Interviewer: The target is a DUF2190 family protein from Comamonadaceae: MTALNKDRTTPQRAADLVADPLAAGVVIFAGSMYVLDGLGNATPATADAAKPVRAVARKRSVQAEGDEQCDGAIGCFRFDNSEGGTAITRVHIGANAFAIDDQTVANAGTCIAGVILDVDEQGVWVRIGTRVPVEAGLAP

The starting nanobody, numbered sequentially along its chain, is: QVQLVETGGGLVQPGGSLRLSCTASGFTFSTKLMTWYRQAPGKQRELVAVISSNGENTNYTDSVRGRFTISRDNTKNMVYLQMNSLKPEDTAVYYCNVVNNKSWGQGTQVTVSS

Folding the sequences together gives this model.
Amino acid sequence: MTALNKDRTTPQRAADLVADPLAAGVVIFAGSMYVLDGLGNATPATADAAKPVRAVARKRSVQAEGDEQCDGAIGCFRFDNSEGGTAITRVHIGANAFAIDDQTVANAGTCIAGVILDVDEQGVWVRIGTRVPVEAGLAP
Amino acid sequence: QVQLVETGGGLVQPGGSLRLSCTASGFTFSTKLMTWYRQAPGKQRELVAVISSNGENTNYTDSVRGRFTISRDNTKNMVYLQMNSLKPEDTAVYYCNVVNNKSWGQGTQVTVSS
Repeated sequence: MTALNKDRTTPQRAADLVADPLAAGVVIFAGSMYVLDGLGNATPATADAAKPVRAVARKRSVQAEGDEQCDGAIGCFRFDNSEGGTAITRVHIGANAFAIDDQTVANAGTCIAGVILDVDEQGVWVRIGTRVPVEAGLAP
Repeated sequence: QVQLVETGGGLVQPGGSLRLSCTASGFTFSTKLMTWYRQAPGKQRELVAVISSNGENTNYTDSVRGRFTISRDNTKNMVYLQMNSLKPEDTAVYYCNVVNNKSWGQGTQVTVSS
């Protein structure tokens, strides 16, 4: 390997669209949060997922019906708010949201969805697919 | 009906330890995240810790990280909070809960005082 001595054509792509291989047997619905499993394959987000949310699915994917990939989007999305003590309020803006299923977020959990950008009566706006590792701590 | 019963609180000196227990019923315990909260007099209830349904993943508020340990026993429908190196600011009523639940138990009082 050597440093360049002439110009390089470096491939480029959109930063907010991804495609991930599907895990065996999964169904991922359009608009849902998904994570990558230990093999790097897309599987629906759950409260127990070991990794942060990867992206929001742009279309339905069903591995058993022959789909090979989940097409995902990275960006700011609105999800349902949890209820009770885990409900996100304006005091949590700037802290982590946590997925408790593939469409619902909470102020506490172990599966990081992303940073809370805003909250209103319709739900919680979350920046999904951060490029920088997010500290997993709970907001007080 | 979700029922949550907290026990194990008491009076301890700074630097001491306590272990809180929570007995949970009225839902499928082994499939749910469990949490601990605390509420000091005159303050809002705050999250302390969360544990995944299988017990493998945990998270903590910064003020207790390294001192408190959440654990669970799915065969007994119990969640625990081991509290070490207790400080006066840990004085509060401690509550357990299941995520996405609006009701609360009675809680258990922890007092850390010289």

Designer: All structures and mutation effects here come from computational prediction, not measurement.

Interviewer: True or false: Ser53Arg, in the binder's CDR2, would boost affinity.

Designer: False; predicted affinity goes down. Serine hydrogen-bonds to the target's Asp48 through both backbone and side chain. Arginine keeps the backbone bond and forms a salt bridge, but that apparently cannot replace the short hydroxyl's fit.

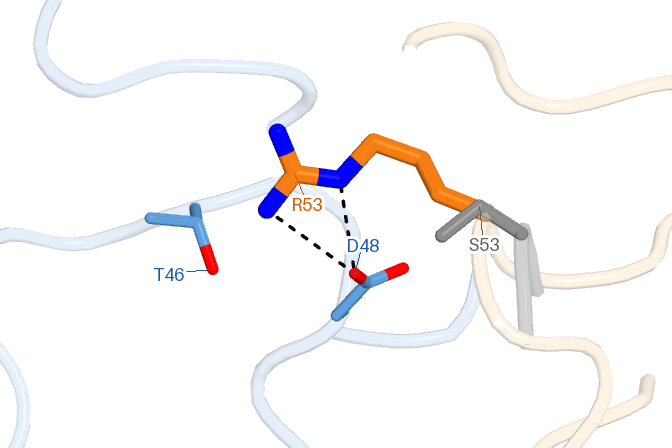
Ser53Arg near Thr46 and Asp48, with the old side chain gray, the new one orange and target residues blue. These views use one predicted model apiece and draw its polar contacts as dashes; a bond that most other predictions lack is treated as absent in the text.

Interviewer: Should Leu33Tyr, in CDR1, be considered a downgrade?

Designer: Yes, a large predicted downgrade. Leucine rests against the target's Ala47, while tyrosine leaves the complex without a reliable modelled arrangement. The ring may be too bulky here.

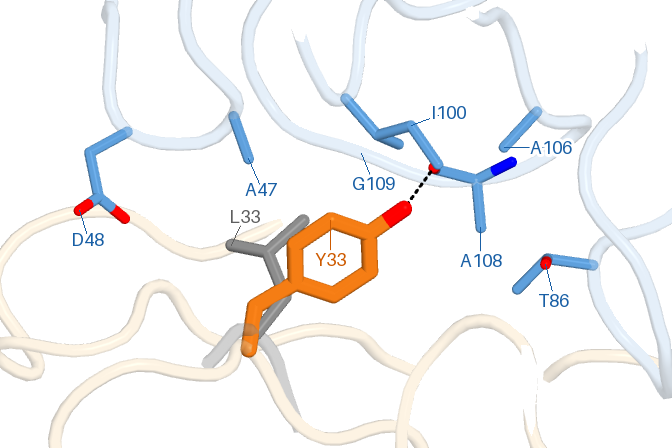
Leu33Tyr with target residues including Ala47, Asp48 and Ile100.

Interviewer: Would Asn57Tyr, in CDR2, cost the binder some binding?

Designer: Yes, it is predicted to lose binding. Asparagine touches the target's Thr110, and tyrosine reaches Ala50 as well. However, the binder's Val50 and Asn59 lose the target's Leu138, and Asn59 loses a hydrogen bond to Ala136. A new backbone bond from binder Asn101 to target Glu83 seems insufficient compensation.

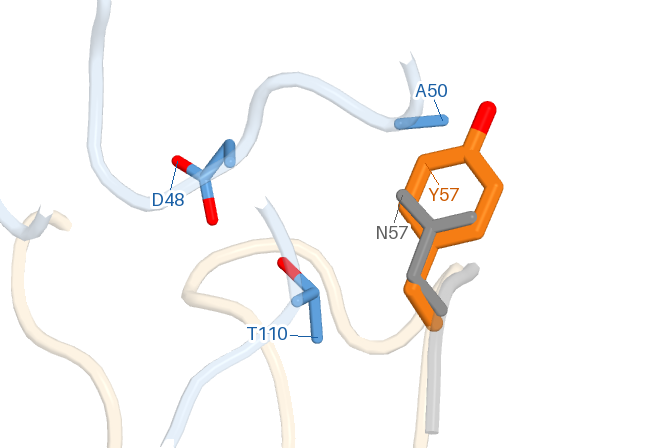
Asn57Tyr beside the target's Asp48, Ala50 and Thr110.

Interviewer: Would Asn100Pro, in CDR3, raise affinity?

Designer: No, predicted affinity stays about level. Asparagine hydrogen-bonds to the target's Glu83 and Thr86 and touches Ser82 and Ile100. Proline, which has no hydrogen-bond donor, merely leans on Glu83. New contacts from binder Ser52 to target Asp48 and binder Val99 to target Ile100 may offset the loss. The starting design remains the current lead.

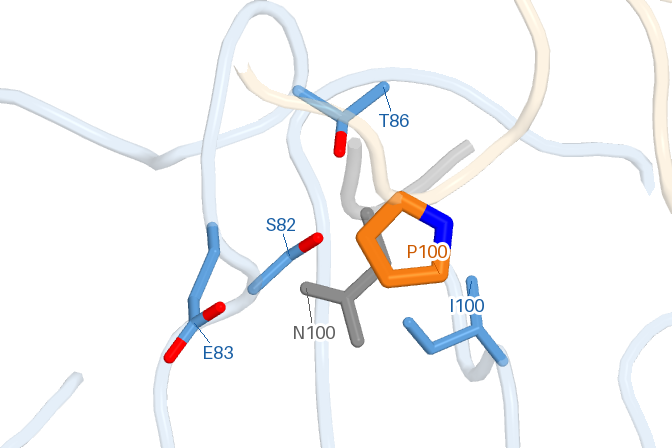
Asn100Pro among the target's Ser82, Glu83, Thr86 and Ile100.

Interviewer: Is Leu33Val a step down from the current lead?

Designer: Yes, a predicted step down. Valine still meets the target's Ala47, but binder Tyr60 loses its backbone bond to target Leu138. With both a smaller and a larger residue faring worse, leucine's size and shape seem to suit this spot.

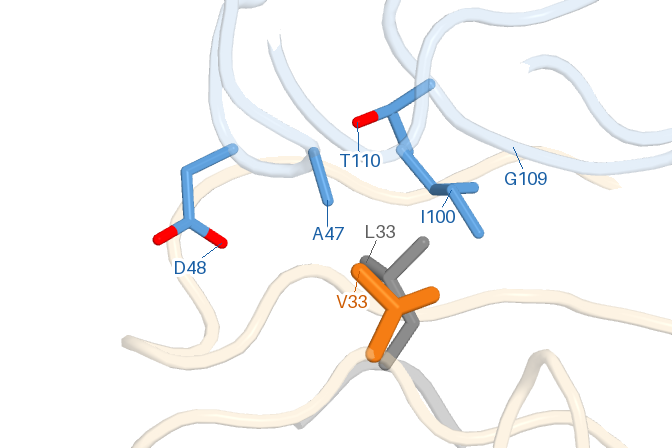
Leu33Val with target residues including Ala47, Asp48 and Gly109.

Interviewer: True or false: Lys102Tyr, in CDR3, would cost some binding.

Designer: False; it gains predicted binding and becomes the current lead. Lysine touches only the target's Glu83, whereas tyrosine also covers Gly84. Glycine leaves the backbone exposed, which plausibly suits a flat ring. The binder's Tyr37 gains a hydrogen bond to target Asn107, and its Ser52 and Asn57 pick up Asp48 and Ala50, respectively. Meanwhile, Tyr37 stops resting on target Gly85, and binder Asn59 loses its bond to Ala136.

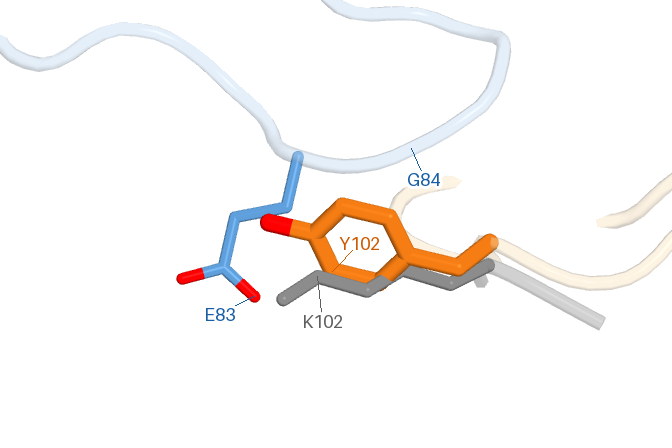
Lys102Tyr beside the target's Glu83 and Gly84.

Interviewer: From there, would Tyr102Met improve affinity?

Designer: No, computed affinity falls. Methionine keeps the target's Glu83 but misses Gly84. The binder's Tyr37 shifts from Asn107 toward Gly85 and Thr86, and its Asn57 loses Asp48 and Ala50. A flexible chain seems a poor substitute for the ring.

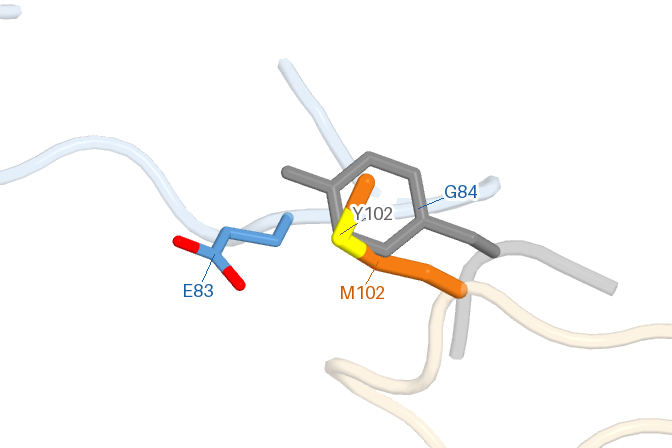
Tyr102Met next to the target's Glu83 and Gly84.

Interviewer: Should we consider Ser52Arg, in CDR2, a downgrade?

Designer: Yes, a severe one in the prediction. Serine sits against the target's Asp48, and with arginine no dependable binding geometry emerges. The charge looks complementary, but there is probably no room for so long a side chain.

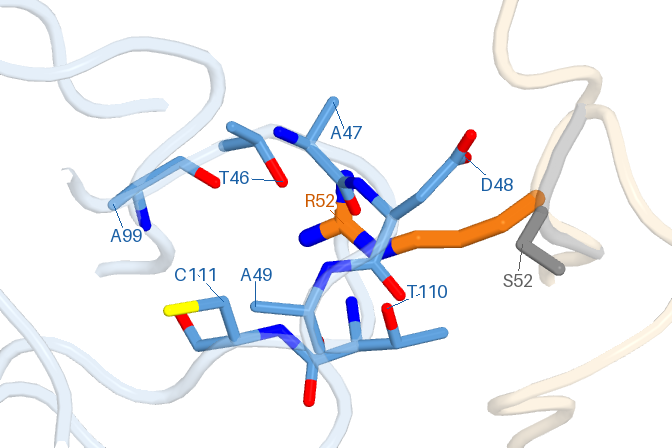
Ser52Arg laid onto the earlier design's pose, near target residues including Ala47, Asp48 and Ala49.

Interviewer: Would Asn59Asp, also in CDR2, sacrifice binding?

Designer: Yes, predicted binding drops sharply. Asparagine contacts the target's Leu138, while aspartate only grazes Gly109, which the binder's Leu33 now touches too. The two side chains are similar in size, so the likely problem is a negative charge beside a largely nonpolar surface.

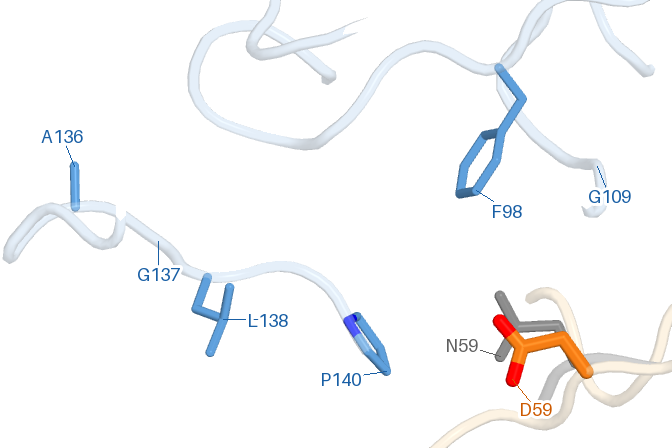
Asn59Asp with target residues including Phe98, Gly109 and Leu138.

Interviewer: True or false: Asn100His would boost affinity.

Designer: False; modelled affinity is essentially unchanged. Histidine preserves the hydrogen bonds to the target's Glu83 and Thr86 and adds contact with Ser82 and Ile100. Binder Val99 also reaches Ile100, but Tyr37 loses its bond to the target's Gly85 backbone. Given the proline result, this position seems tolerant. The current lead keeps asparagine.

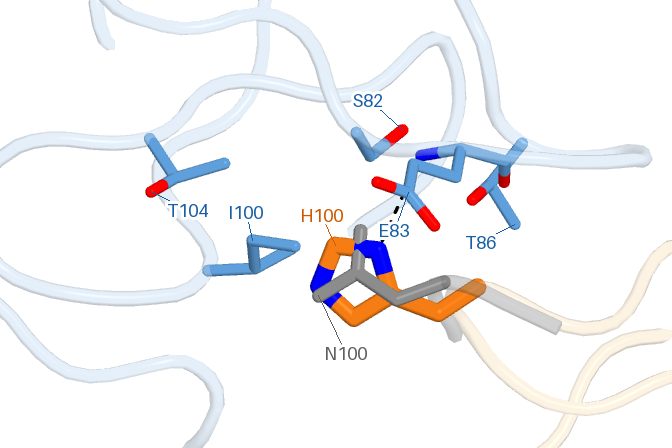
Asn100His with target residues including Ser82, Glu83, Thr86 and Ile100.

Interviewer: Does Thr35Asp, in CDR1, count as a downgrade?

Designer: Yes, a major predicted downgrade. Threonine only brushes the target's Ala108, and aspartate brushes Thr86 instead. Hydrogen bonds from binder Tyr37 to target Asn107 and binder Asn100 to target Thr86 disappear. Even a lightly contacting position can matter, perhaps because a charge there is shielded from water without a partner.

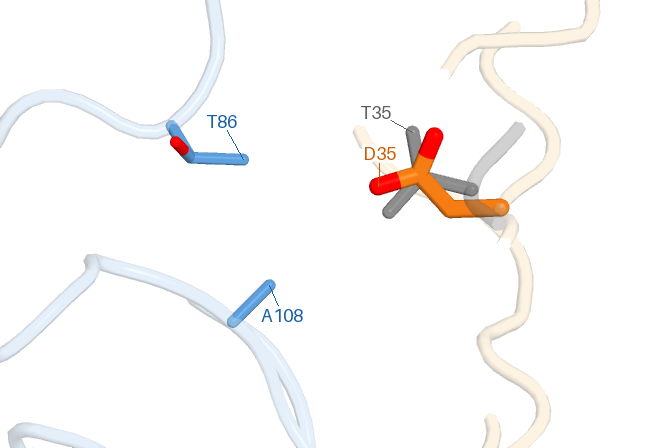
Thr35Asp near the target's Thr86 and Ala108.

Interviewer: Would Asn57Ile cost some binding?

Designer: Yes, some predicted binding is lost. Isoleucine retains contact with the target's Ala50 and Thr110, but cannot make the hydrogen bond to the Asp48 backbone that asparagine forms in the current lead. Binder Leu33 gains Gly109, without making up the difference. Together with the tyrosine result, this suggests a preference for a compact polar residue.

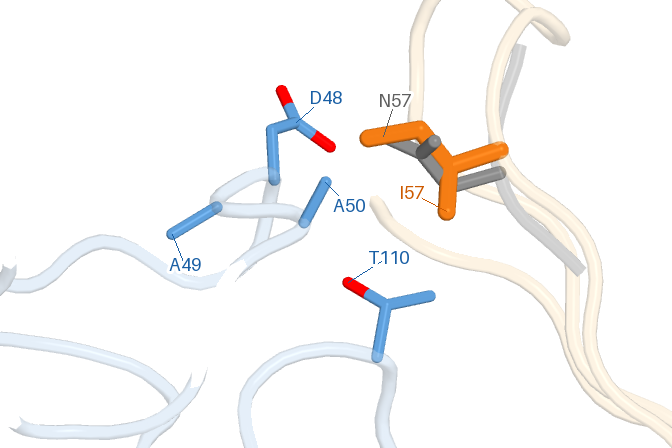
Asn57Ile among the target's Asp48, Ala49, Ala50 and Thr110.

Interviewer: Would Thr58Asp, in CDR2, strengthen binding?

Designer: No, predicted affinity holds about steady, so threonine stays. Either residue makes only glancing contact with the target's Thr110. The side chain presumably remains exposed to water, where a charge costs little.

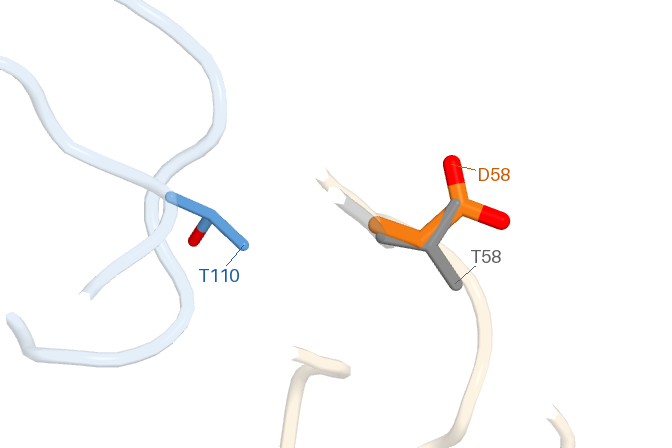
Thr58Asp near the target's Thr110.

Interviewer: Is Ser53Met a downgrade from the current lead?

Designer: Yes, a predicted downgrade. Methionine keeps the backbone bond to the target's Asp48 and lies against that residue, but lacks serine's hydrogen-bonding hydroxyl. The binder's Tyr37 also loses its bond to Asn107, and its Trp104 leaves Gly85. As with arginine, a longer side chain seems no replacement for the hydroxyl.

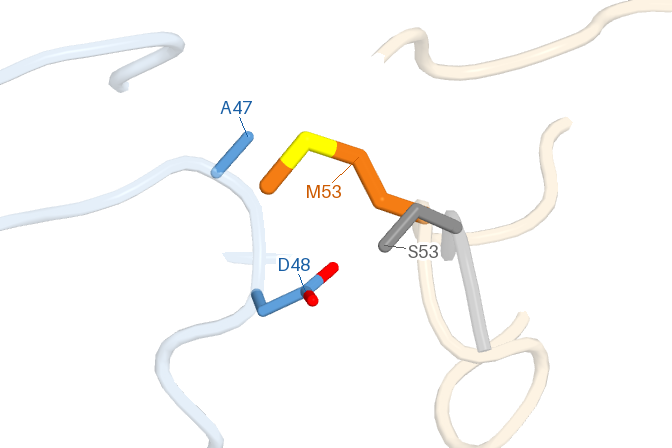
Ser53Met beside the target's Ala47 and Asp48.

Interviewer: True or false: Tyr102Leu would give up some binding.

Designer: True, binding is predicted to weaken. Like methionine, leucine touches the target's Glu83 but not Gly84, and binder Tyr37 again trades Asn107 for Gly85 and Thr86. Binder Asn59 regains its bond to Ala136, but Asn101 loses its backbone bond to target Gly85. Hydrophobicity alone appears insufficient here.

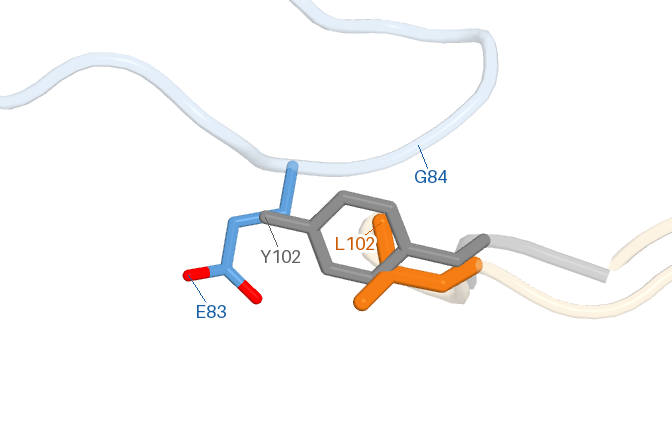
Tyr102Leu alongside the target's Glu83 and Gly84.

Interviewer: Would Asn59Tyr boost affinity?

Designer: Yes, predicted affinity goes up, and this candidate becomes the current lead. Where asparagine touches the target's Leu138, tyrosine meets Phe98, an aromatic pairing that probably suits this nonpolar patch. The binder's Val50 also gains contact with target Ala108, although Tyr37 loses its bond to the Gly85 backbone.

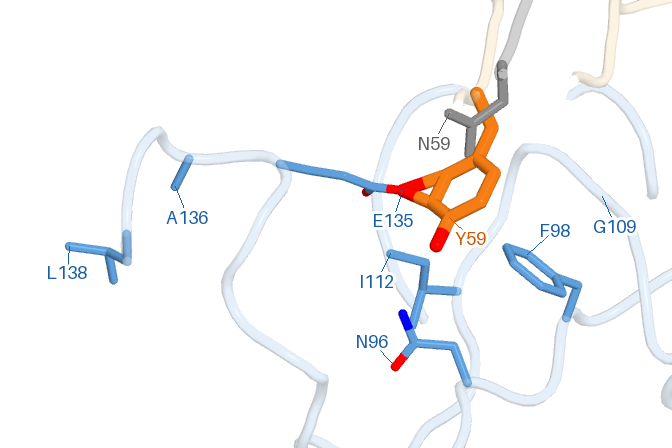
Asn59Tyr with target residues including Asn96, Phe98, Ile112 and Leu138.

Interviewer: Which candidate is best overall?

Designer: The one carrying Asn59Tyr+Lys102Tyr, which is predicted to bind far better than the starting design, with a confidently modelled interface.

Its sequence is: QVQLVETGGGLVQPGGSLRLSCTASGFTFSTKLMTWYRQAPGKQRELVAVISSNGENTYYTDSVRGRFTISRDNTKNMVYLQMNSLKPEDTAVYYCNVVNNYSWGQGTQVTVSS

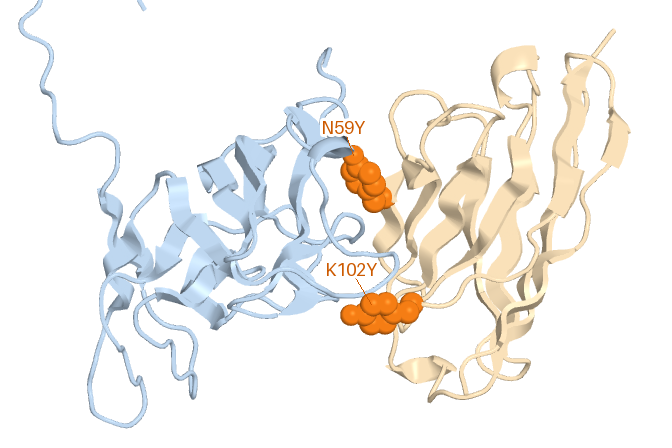
The whole final complex, with the target pale blue, the binder pale orange and the side chains changed by Asn59Tyr+Lys102Tyr as orange spheres.

Interviewer: What does this target want from a binder?

Designer: The predictions favor aromatic rings at two binder positions: Tyr59 against the target's Phe98, on a strand, and Tyr102 over its Glu83 and Gly84, in a loop. At the target's Asp48 loop, they favor small polar residues, with the binder's Ser52 fitting closely and Ser53 and Asn57 supplying hydrogen bonds. Binder Leu33 provides a medium-sized hydrophobic partner for the target's Ala47.

Around these, the binder's Thr35, Leu47 and Val50 meet the target's Ala108, and framework Tyr37 bonds to Asn107. The binder's Val99, Asn100, Asn101 and Trp104 line the target loop from Glu83 to Thr86. Several of these supporting residues are untested by mutation. Binder positions 58 and 100 accept the substitutions tried, without predicted gain.

The predictions argue against aspartate at binder positions 35 and 59, tyrosine or valine at 33, tyrosine or isoleucine at 57, and the non-aromatic residues tried at 102. They also disfavor long side chains at 52 and 53, even an arginine whose charge complements the target's Asp48.